Fitting a nanobody to a bacterial helix-turn-helix regulator

The target was a putative HTH-type transcriptional regulator from bacteria, possibly just one domain of it, and the binder was a 118-residue nanobody. Every structure and binding change described here came from computational prediction, not from experiment.

Target sequence: MDVTGDDLLKMLTALSNPHRLRIVGVLSAERDYVSRLAVRLGMSRPLLHMHLARLEAAGLIEGSLELSADGKAMKFFEVTPFALQLTPQTVAEAVKTLTDAATEK

Starting nanobody: QVKLEESGGGLVQAGGSLRLSCAASGRTSSIIWTGWFRQTPGKERELVAAIDTDDGSTHYADSVKGRFTISRDNAKSTVYLQMNSLKPEDTAVYYCAAETRDSDILYWGPGTQVTVSS

A model of the two together, with the target as the first chain:
Amino acid sequence: MDVTGDDLLKMLTALSNPHRLRIVGVLSAERDYVSRLAVRLGMSRPLLHMHLARLEAAGLIEGSLELSADGKAMKFFEVTPFALQLTPQTVAEAVKTLTDAATEK
Amino acid sequence: QVKLEESGGGLVQAGGSLRLSCAASGRTSSIIWTGWFRQTPGKERELVAAIDTDDGSTHYADSVKGRFTISRDNAKSTVYLQMNSLKPEDTAVYYCAAETRDSDILYWGPGTQVTVSS
């Protein structure tokens, strides 16, 4: 329940993008690997890799490597069990630990 | 396996230009796209530009559109980033990255520093 101000800002920054919201939405239904996820989202591979990296860095998804039956490396992602309550009170509490660290766009 | 090596970084005055090169060696025929990322200390890597190997389509970050151009020389297995009208906020380590058709993971170069002075 108690998230630091910097962690809160990192999570909110990562979710403040329609592509990243859609990625989380798709992964919440089932885990998926990069190649299939790109096709399902209609997203270019470079753009998808960037968004996945930002979500992972914020702790919202986790990646793992698995081998397919024919030996190809598949990078799977799944959502973490994150839960965030946003109220004026929880924001006020988080602010107590907020620093001036730079944020990602 | 694919190996990537960047070159062309350096110090340049604002408004100036640089051209970065990313030379690929190894199993380069398996590359499906090559791109440029940049990173400043304490921040996540940002996608700058990418080019698709098959159809040559490109993608650019909004912050560099109209100033940067990605291109590819298939004969040399080399991808270029032409950076014009450079600004101090373009200062970063620039990394080349590529994905191959047989793996979802990225190959990375060691990075090249670009510094834009005011």
């Amino acid at each position: 329940m108690d998230v630091t101000g910097d962690d809160l800002l990192k999570m909110l920054t990562a979710l403040s993008n329609p592509h990243r919201l859609r990625i989380v939405g798709v992964l919440s239904a089932e885990r998926d690997y990069v190649s299939r996820l790109a096709v399902r989202l209609g997203m270019s591979r470079p753009l998808l890799h960037m968004h996945l990296a930002r979500l992972e860095a914020a702790g919202l998804i986790e990646g793992s490597l698995e081998l397919s039956a024919d030996g190809k490396a598949m990078k799977f992602f799944e959502v973490t069990p994150f839960a965030l309550q946003l109220t004026p009170q929880t924001v006020a509490e988080a602010v107590k630990t907020l620093t001036d660290a730079a944020t990602e766009k | 396996q694919v190996k990537l090596e960047e070159s062309g970084g350096g110090l340049v005055q604002a408004g100036g230009s640089l051209r970065l090169s990313c030379a690929a060696s190894g199993r380069t025929s398996s590359i499906i796209w090559t791109g440029w990322f940049r990173q400043t200390p304490g921040k996540e890597r940002e996608l700058v530009a990418a080019i698709d190997t098959d159809d040559g389509s490109t993608h650019y970050a909004d912050s560099v559109k109209g100033r940067f151009t990605i291109s590819r020389d298939n004969a040399k297995s080399t991808v270029y980033l032409q950076m014009n009208s450079l600004k101090p906020e373009d200062t970063a380590v620039y990394y080349c990255a590529a994905e191959t058709r047989d793996s979802d993971i990225l190959y990375w170069g060691p990075g090249t520093q670009v510094t834009v002075s005011s």

Residues are numbered sequentially along each chain, without an antibody numbering scheme.

The starting design sat against a helical stretch of the target, where the nanobody's Ile32 and Trp33 (CDR1), Leu47 (framework), Ala50 (CDR2), and Glu99 and Leu106 (CDR3) met the target's Arg45, Pro46, His49 and Met50. CDR3 also reached the neighbouring strands. There its Asp104 hydrogen-bonded to the target's Ser35 side chain and the backbones of Val34, Ser35 and Lys75, packed against Val34, Met74 and Lys75, and paired backbone to backbone with Ala73. This design was the first running best.

1. The first mutant had asparagine in place of Asp104, the CDR3 residue bonded to the target's Val34, Ser35 and Lys75. Predicted affinity fell sharply, and no reliable pose emerged. Asparagine is about the same size but uncharged, with one acceptor oxygen exchanged for a donor, so the site probably favors a carboxylate.

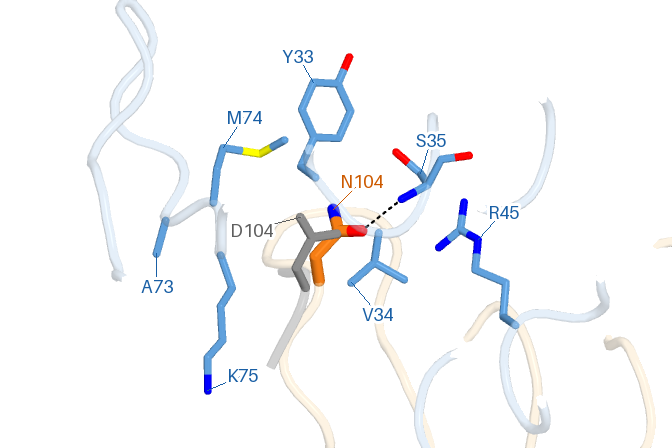
Asparagine (orange, new) in place of Asp104 (gray, old), with target residues in blue, including Val34, Ser35 and Lys75. The close-ups each come from a single predicted structure, whose polar contacts are dashed; the text counts only contacts that most of the models share.

2. Leucine went in place of Asp102, a CDR3 residue that only grazed the target's Lys72 and Ala73. The replacement was predicted to be harmless, with no clear gain, and was not kept. Leucine grazed the same pair, while some framework contacts shifted. Neither side chain seemed to contribute much.

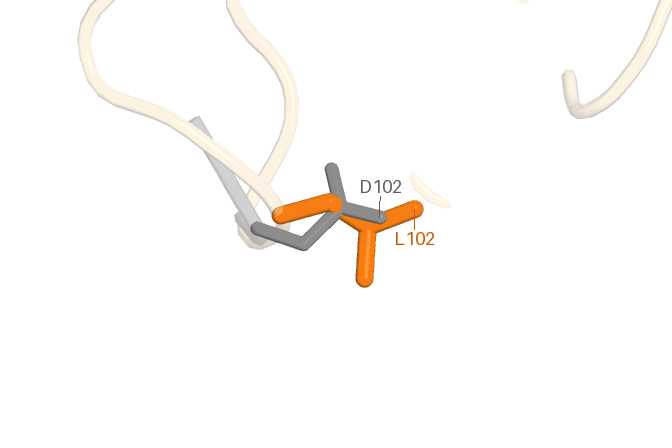
Leucine in place of Asp102, with no target residue near enough to draw.

3. Next came methionine in place of Ile105, which rested against the target's Leu65 from CDR3. This mutant outperformed the start in silico and became the running best. Met105 reached both Leu65 and Lys75, the nanobody's Asp102 gained a backbone hydrogen bond with the target's Ala73, and Asp104 formed a salt bridge with the target's Lys72. A longer, unbranched side chain may have let the loop settle closer to the strands.

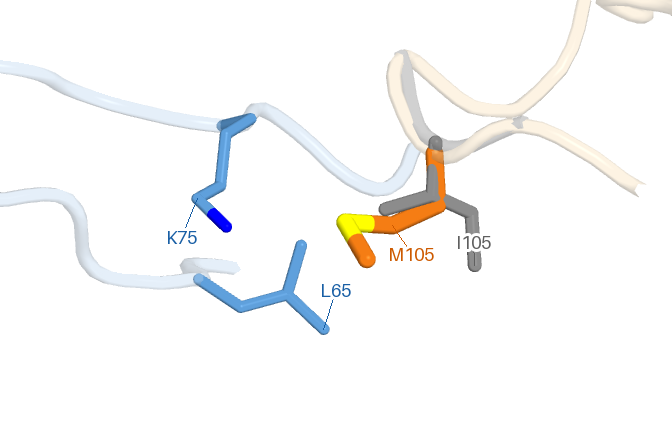
Methionine in place of Ile105, beside the target's Leu65 and Lys75.

4. In CDR2, tyrosine was tried in place of Asp52, which had no steady contact with the target. It was predicted to boost binding and joined Met105 in the running best. Tyr52 packed against the target's Pro46 and hydrogen-bonded to the backbone of Arg45. Aromatic rings sit well on proline, though removing the aspartate may also have mattered.

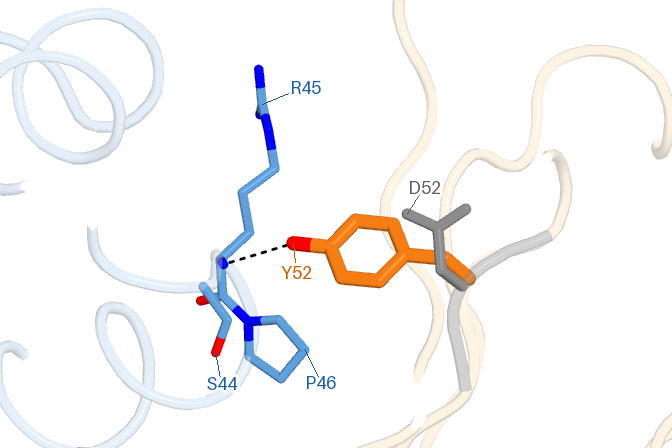
Tyrosine in place of Asp52, with the target's Ser44, Arg45 and Pro46.

5. This mutant combined phenylalanine in place of Ile32 with threonine in place of both Glu99 and Arg101. Ile32 had leaned on the target's Arg45, Glu99 had a salt bridge to Arg45 and a hydrogen bond to His49, and Arg101's backbone bonded to Lys72. The set was predicted to destabilize the complex severely, leaving no trustworthy pose. Losing the salt bridge was one plausible cause, but the three effects could not be separated.

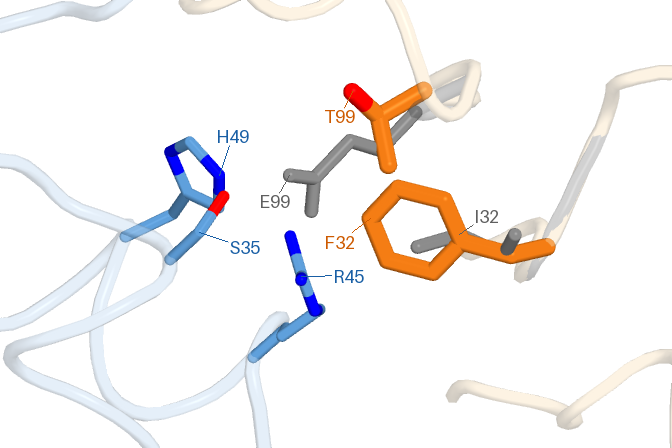
Threonine in place of Glu99 and phenylalanine in place of Ile32, overlaid on the earlier pose near the target's Ser35, Arg45 and His49.

6. Histidine was put in place of Asp104, which held its original hydrogen bonds plus the salt bridge to the target's Lys72. Predicted affinity fell. His104 made only a hydrogen bond to the target's Arg45, and the nanobody's Met105 came off Leu65. A bulky, mostly neutral ring apparently could not stand in for the carboxylate.

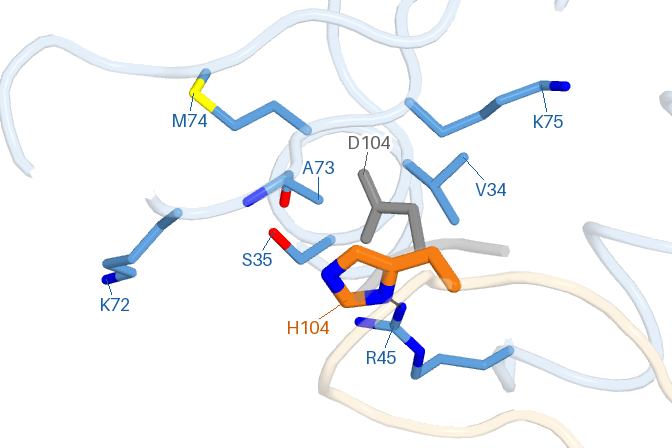
Histidine in place of Asp104, with the target's Val34, Ser35, Arg45 and Lys72 to Lys75.

7. Aspartate went in place of Trp33, and glutamate in place of both Asp102 and Leu106. Trp33 had covered the target's Arg45, Pro46 and His49, Asp102 had paired with Ala73, and Leu106 had touched His49. Predicted affinity held about level, and the running best stayed. The pose changed, however: Asp33 bonded to the target's Asn17 and Arg20, Glu106 met its Ser44 and Leu47, and Glu102 had no steady partner. The tie therefore said little about whether the original pose could spare those hydrophobic residues.

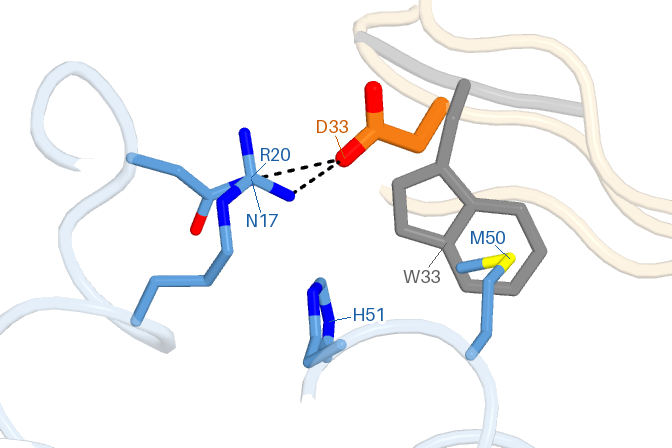
Aspartate in place of Trp33, with the old binder laid onto the new pose near the target's Asn17, Arg20, Met50 and His51.

8. Tyrosine was tested in place of Ile32, the CDR1 residue against the target's Arg45. The mutant underperformed the running best in silico. Tyr32 still touched Arg45, but in CDR3, Asp104 lost its salt bridge to the target's Lys72 and Met105 lost Lys75. Position 32 may influence how that loop sits.

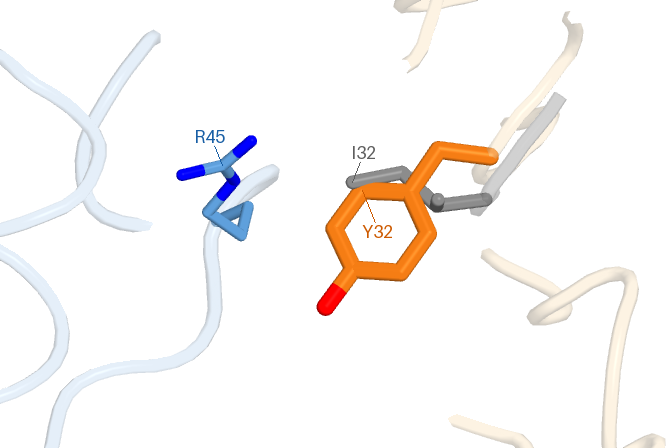
Tyrosine in place of Ile32, next to the target's Arg45.

9. Another mutant carried tyrosine in place of His59, tryptophan in place of Glu99 and methionine in place of Asp104. His59, in CDR2, had touched the target's Leu47, Glu99 had held Arg45 and His49, and Asp104 had its network around Ser35. The combination was predicted to be very harmful, and no dependable pose was found. Removing two bonded carboxylates was a likely reason, though no one replacement could be blamed.

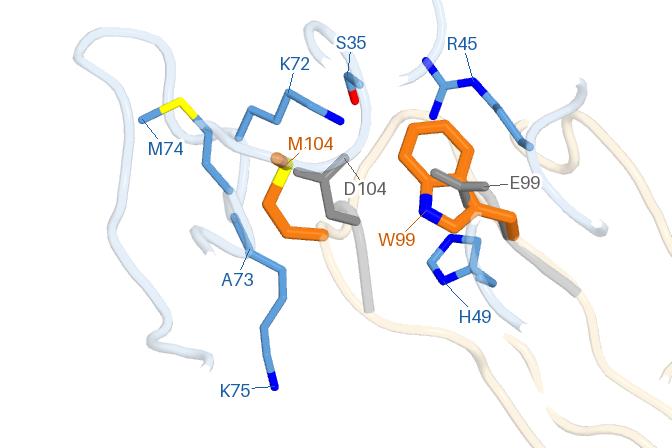
Methionine in place of Asp104 and tryptophan in place of Glu99, overlaid on the earlier pose near the target's Ser35, Arg45, His49 and Lys72 to Lys75.

10. Methionine in place of Asp104 was then tried alone, again replacing the partner of the target's Val34, Ser35, Lys72 and Lys75. It was predicted to diminish binding, though less than the triple replacement. Met104 lay against the target's Gly63, Ser64, Leu65, Lys75 and Phe77, while Met105 lost its own contacts. Hydrophobic packing seemed a poor trade for the polar network.

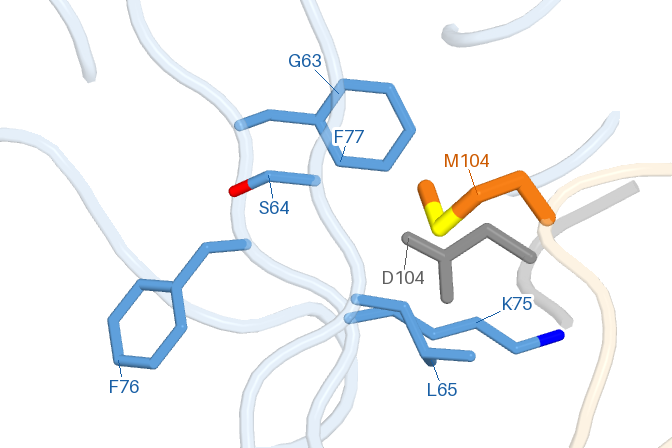
Methionine in place of Asp104, with the old binder laid onto the new pose near the target's Gly63 to Leu65 and Lys75 to Phe77.

11. Aspartate was put in place of Arg101, whose backbone bonded to the target's Lys72. Predicted affinity fell steeply. Asp101 hardly reached Lys72, and Asp104 lost its salt bridge to that lysine. A backbone contact alone does not explain such sensitivity; perhaps another negative charge in an already acidic CDR3 disturbed its shape.

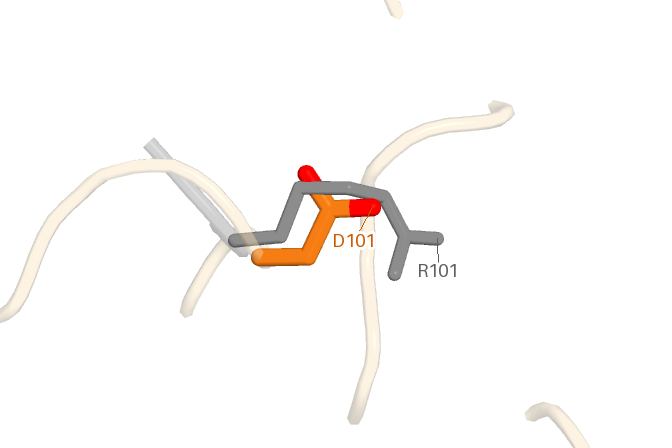
Aspartate in place of Arg101, with no target residue within drawing range.

12. Threonine in place of Tyr52 came with asparagine in place of Ser103 and isoleucine in place of Leu106. Tyr52 had engaged the target's Arg45 and Pro46, Ser103 had brushed Lys72 and Ala73, and Leu106 had rested on His49. The mutant underperformed badly in silico. With three replacements and no credible pose, the cause remained open.

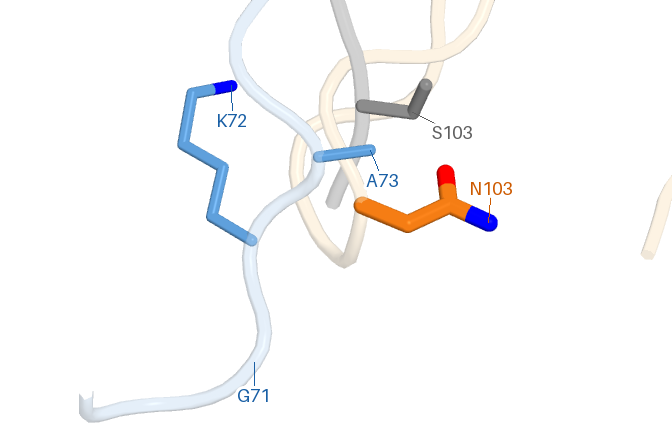
Asparagine in place of Ser103, overlaid on the earlier pose by the target's Gly71, Lys72 and Ala73.

13. Tyrosine went in place of Asp102, which paired through its backbone with the target's Ala73. This was predicted to destabilize the complex greatly, and the pose became uncertain. Leucine had been tolerated here before that pairing appeared, so the larger ring, or the more closely seated loop, may have made the difference.

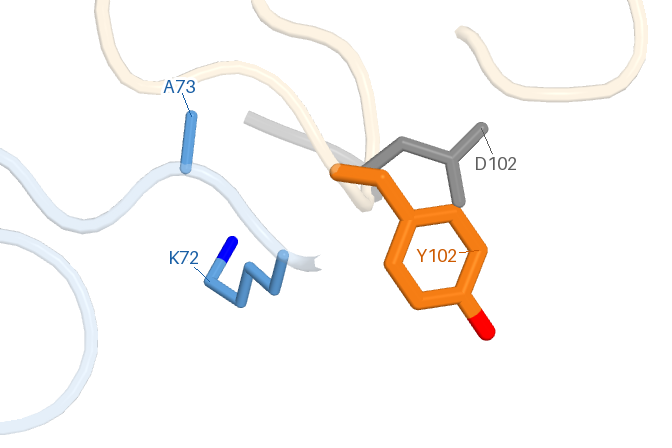
Tyrosine in place of Asp102, overlaid on the earlier pose beside the target's Lys72 and Ala73.

14. Glutamine was tried in place of Tyr52, which touched the target's Pro46 and the backbone of Arg45. Predicted affinity was essentially unchanged, and tyrosine stayed. Gln52 only skimmed Pro46, and the nanobody's Ile32 lost its contact with Arg45. The contacts did not explain the tie, which suggested that the earlier gain owed something to removing aspartate.

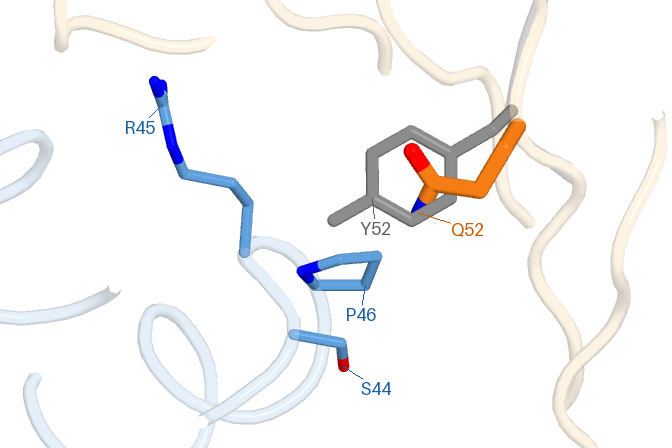
Glutamine in place of Tyr52, with the target's Ser44, Arg45 and Pro46.

15. This mutant had alanine in place of Ile32, shortening the side chain that met the target's Arg45. It was predicted to diminish binding greatly. Ala32 made no steady contact, Glu99 packed less against Arg45, and CDR3 lost the same Lys72 salt bridge and Met105 contact as with Tyr32. In this background, isoleucine seemed to support CDR3 better than either a smaller or a larger residue.

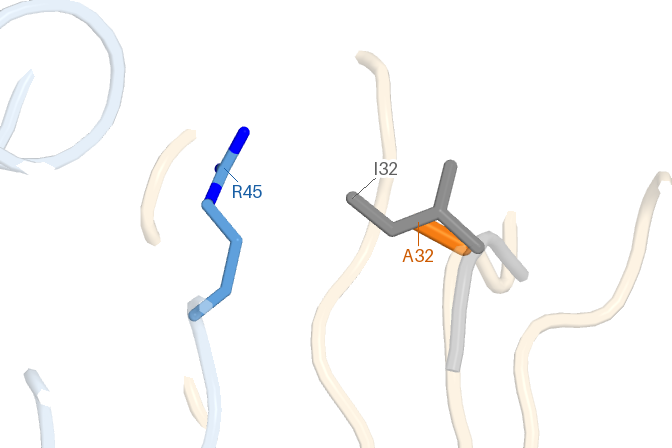
Alanine in place of Ile32, near the target's Arg45.

16. Threonine in place of Ala50 was combined with phenylalanine in place of Asp102 and asparagine in place of Asp104. Ala50 had touched the target's Pro46, Asp102 had paired with Ala73, and Asp104 had bonded around Ser35. Predicted affinity fell a long way, with no convincing pose. This echoed the single Asn104 and Tyr102 mutants, and left the effect of Thr50 unknown.

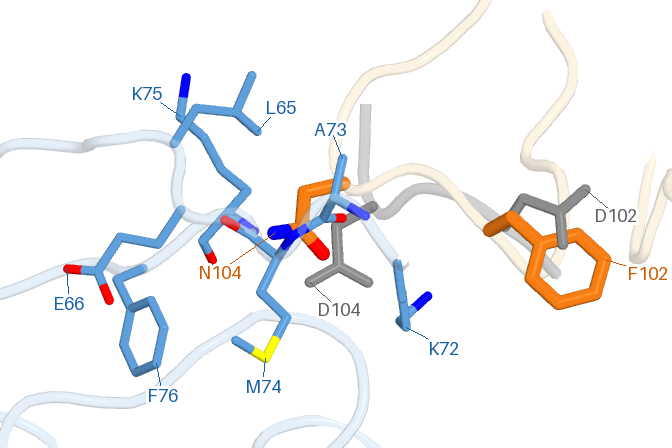
Asparagine in place of Asp104 and phenylalanine in place of Asp102, overlaid on the earlier pose near the target's Leu65, Glu66 and Lys72 to Phe76.

17. Alanine in place of Ile32 returned, with glutamate in place of both Asp102 and Asp104. The old residues had met the target's Arg45, its Ala73, and its site around Ser35 and Lys72, respectively. The set was predicted to be helpful and became the running best. The nanobody's Glu104 kept all of aspartate's bonds and added packing against Lys72, while Glu102 kept the Ala73 pairing. Ala32 just grazed Arg45, Glu99 packed less against His49, and Met105 lost Lys75. A longer carboxylate may have offset the cost Ala32 carried alone, but no mutant isolated either glutamate.

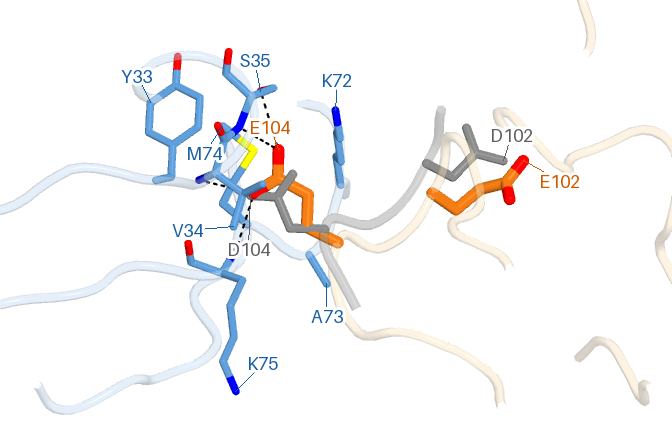
Glutamate in place of Asp104 and Asp102, with the target's Tyr33 to Ser35 and Lys72 to Lys75.

That mutant was the overall best, carrying Ala32, Tyr52, Glu102, Glu104 and Met105. It far outperformed the start in silico, with moderate confidence in the predicted interface.

Final nanobody: QVKLEESGGGLVQAGGSLRLSCAASGRTSSIAWTGWFRQTPGKERELVAAIYTDDGSTHYADSVKGRFTISRDNAKSTVYLQMNSLKPEDTAVYYCAAETRESEMLYWGPGTQVTVSS

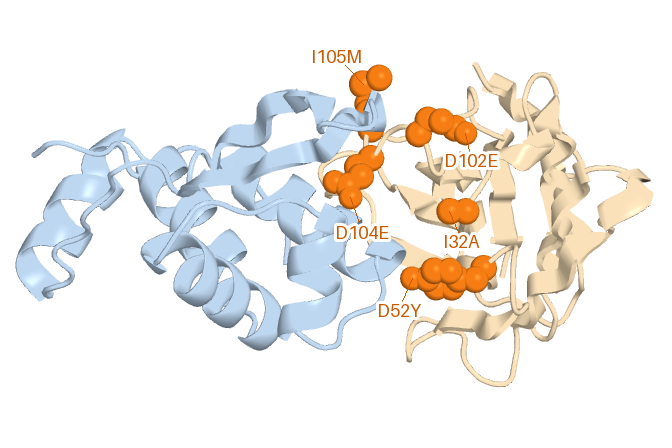
The final complex, with the target pale blue, the nanobody pale orange and side chains that differ from the start as orange spheres.

For this target, the predictions most clearly favor a carboxylate at nanobody position 104, accepting hydrogen bonds from the target's Val34, Ser35 and Lys75 and pairing with Lys72. Aspartate and glutamate both filled that role, whereas asparagine, histidine and methionine lowered predicted affinity. Beside it, they favor flexible methionine at 105 against the target's Leu65, and a CDR3 backbone that pairs with Ala73.

On the helical side, the best design kept Glu99 bonded to the target's Arg45 and His49, with Trp33, Leu47, Ala50 and Leu106 packed around the target's Pro46, His49 and Met50, although none was tested alone. At 52, neutral tyrosine or glutamine was preferable to aspartate.

The predictions argue against an aromatic ring at 102 or 32 and against aspartate in place of Arg101. They also favor leaving Ile32 intact unless CDR3 changes with it, since alanine there was predicted to be costly alone and was tolerated only alongside the two glutamates.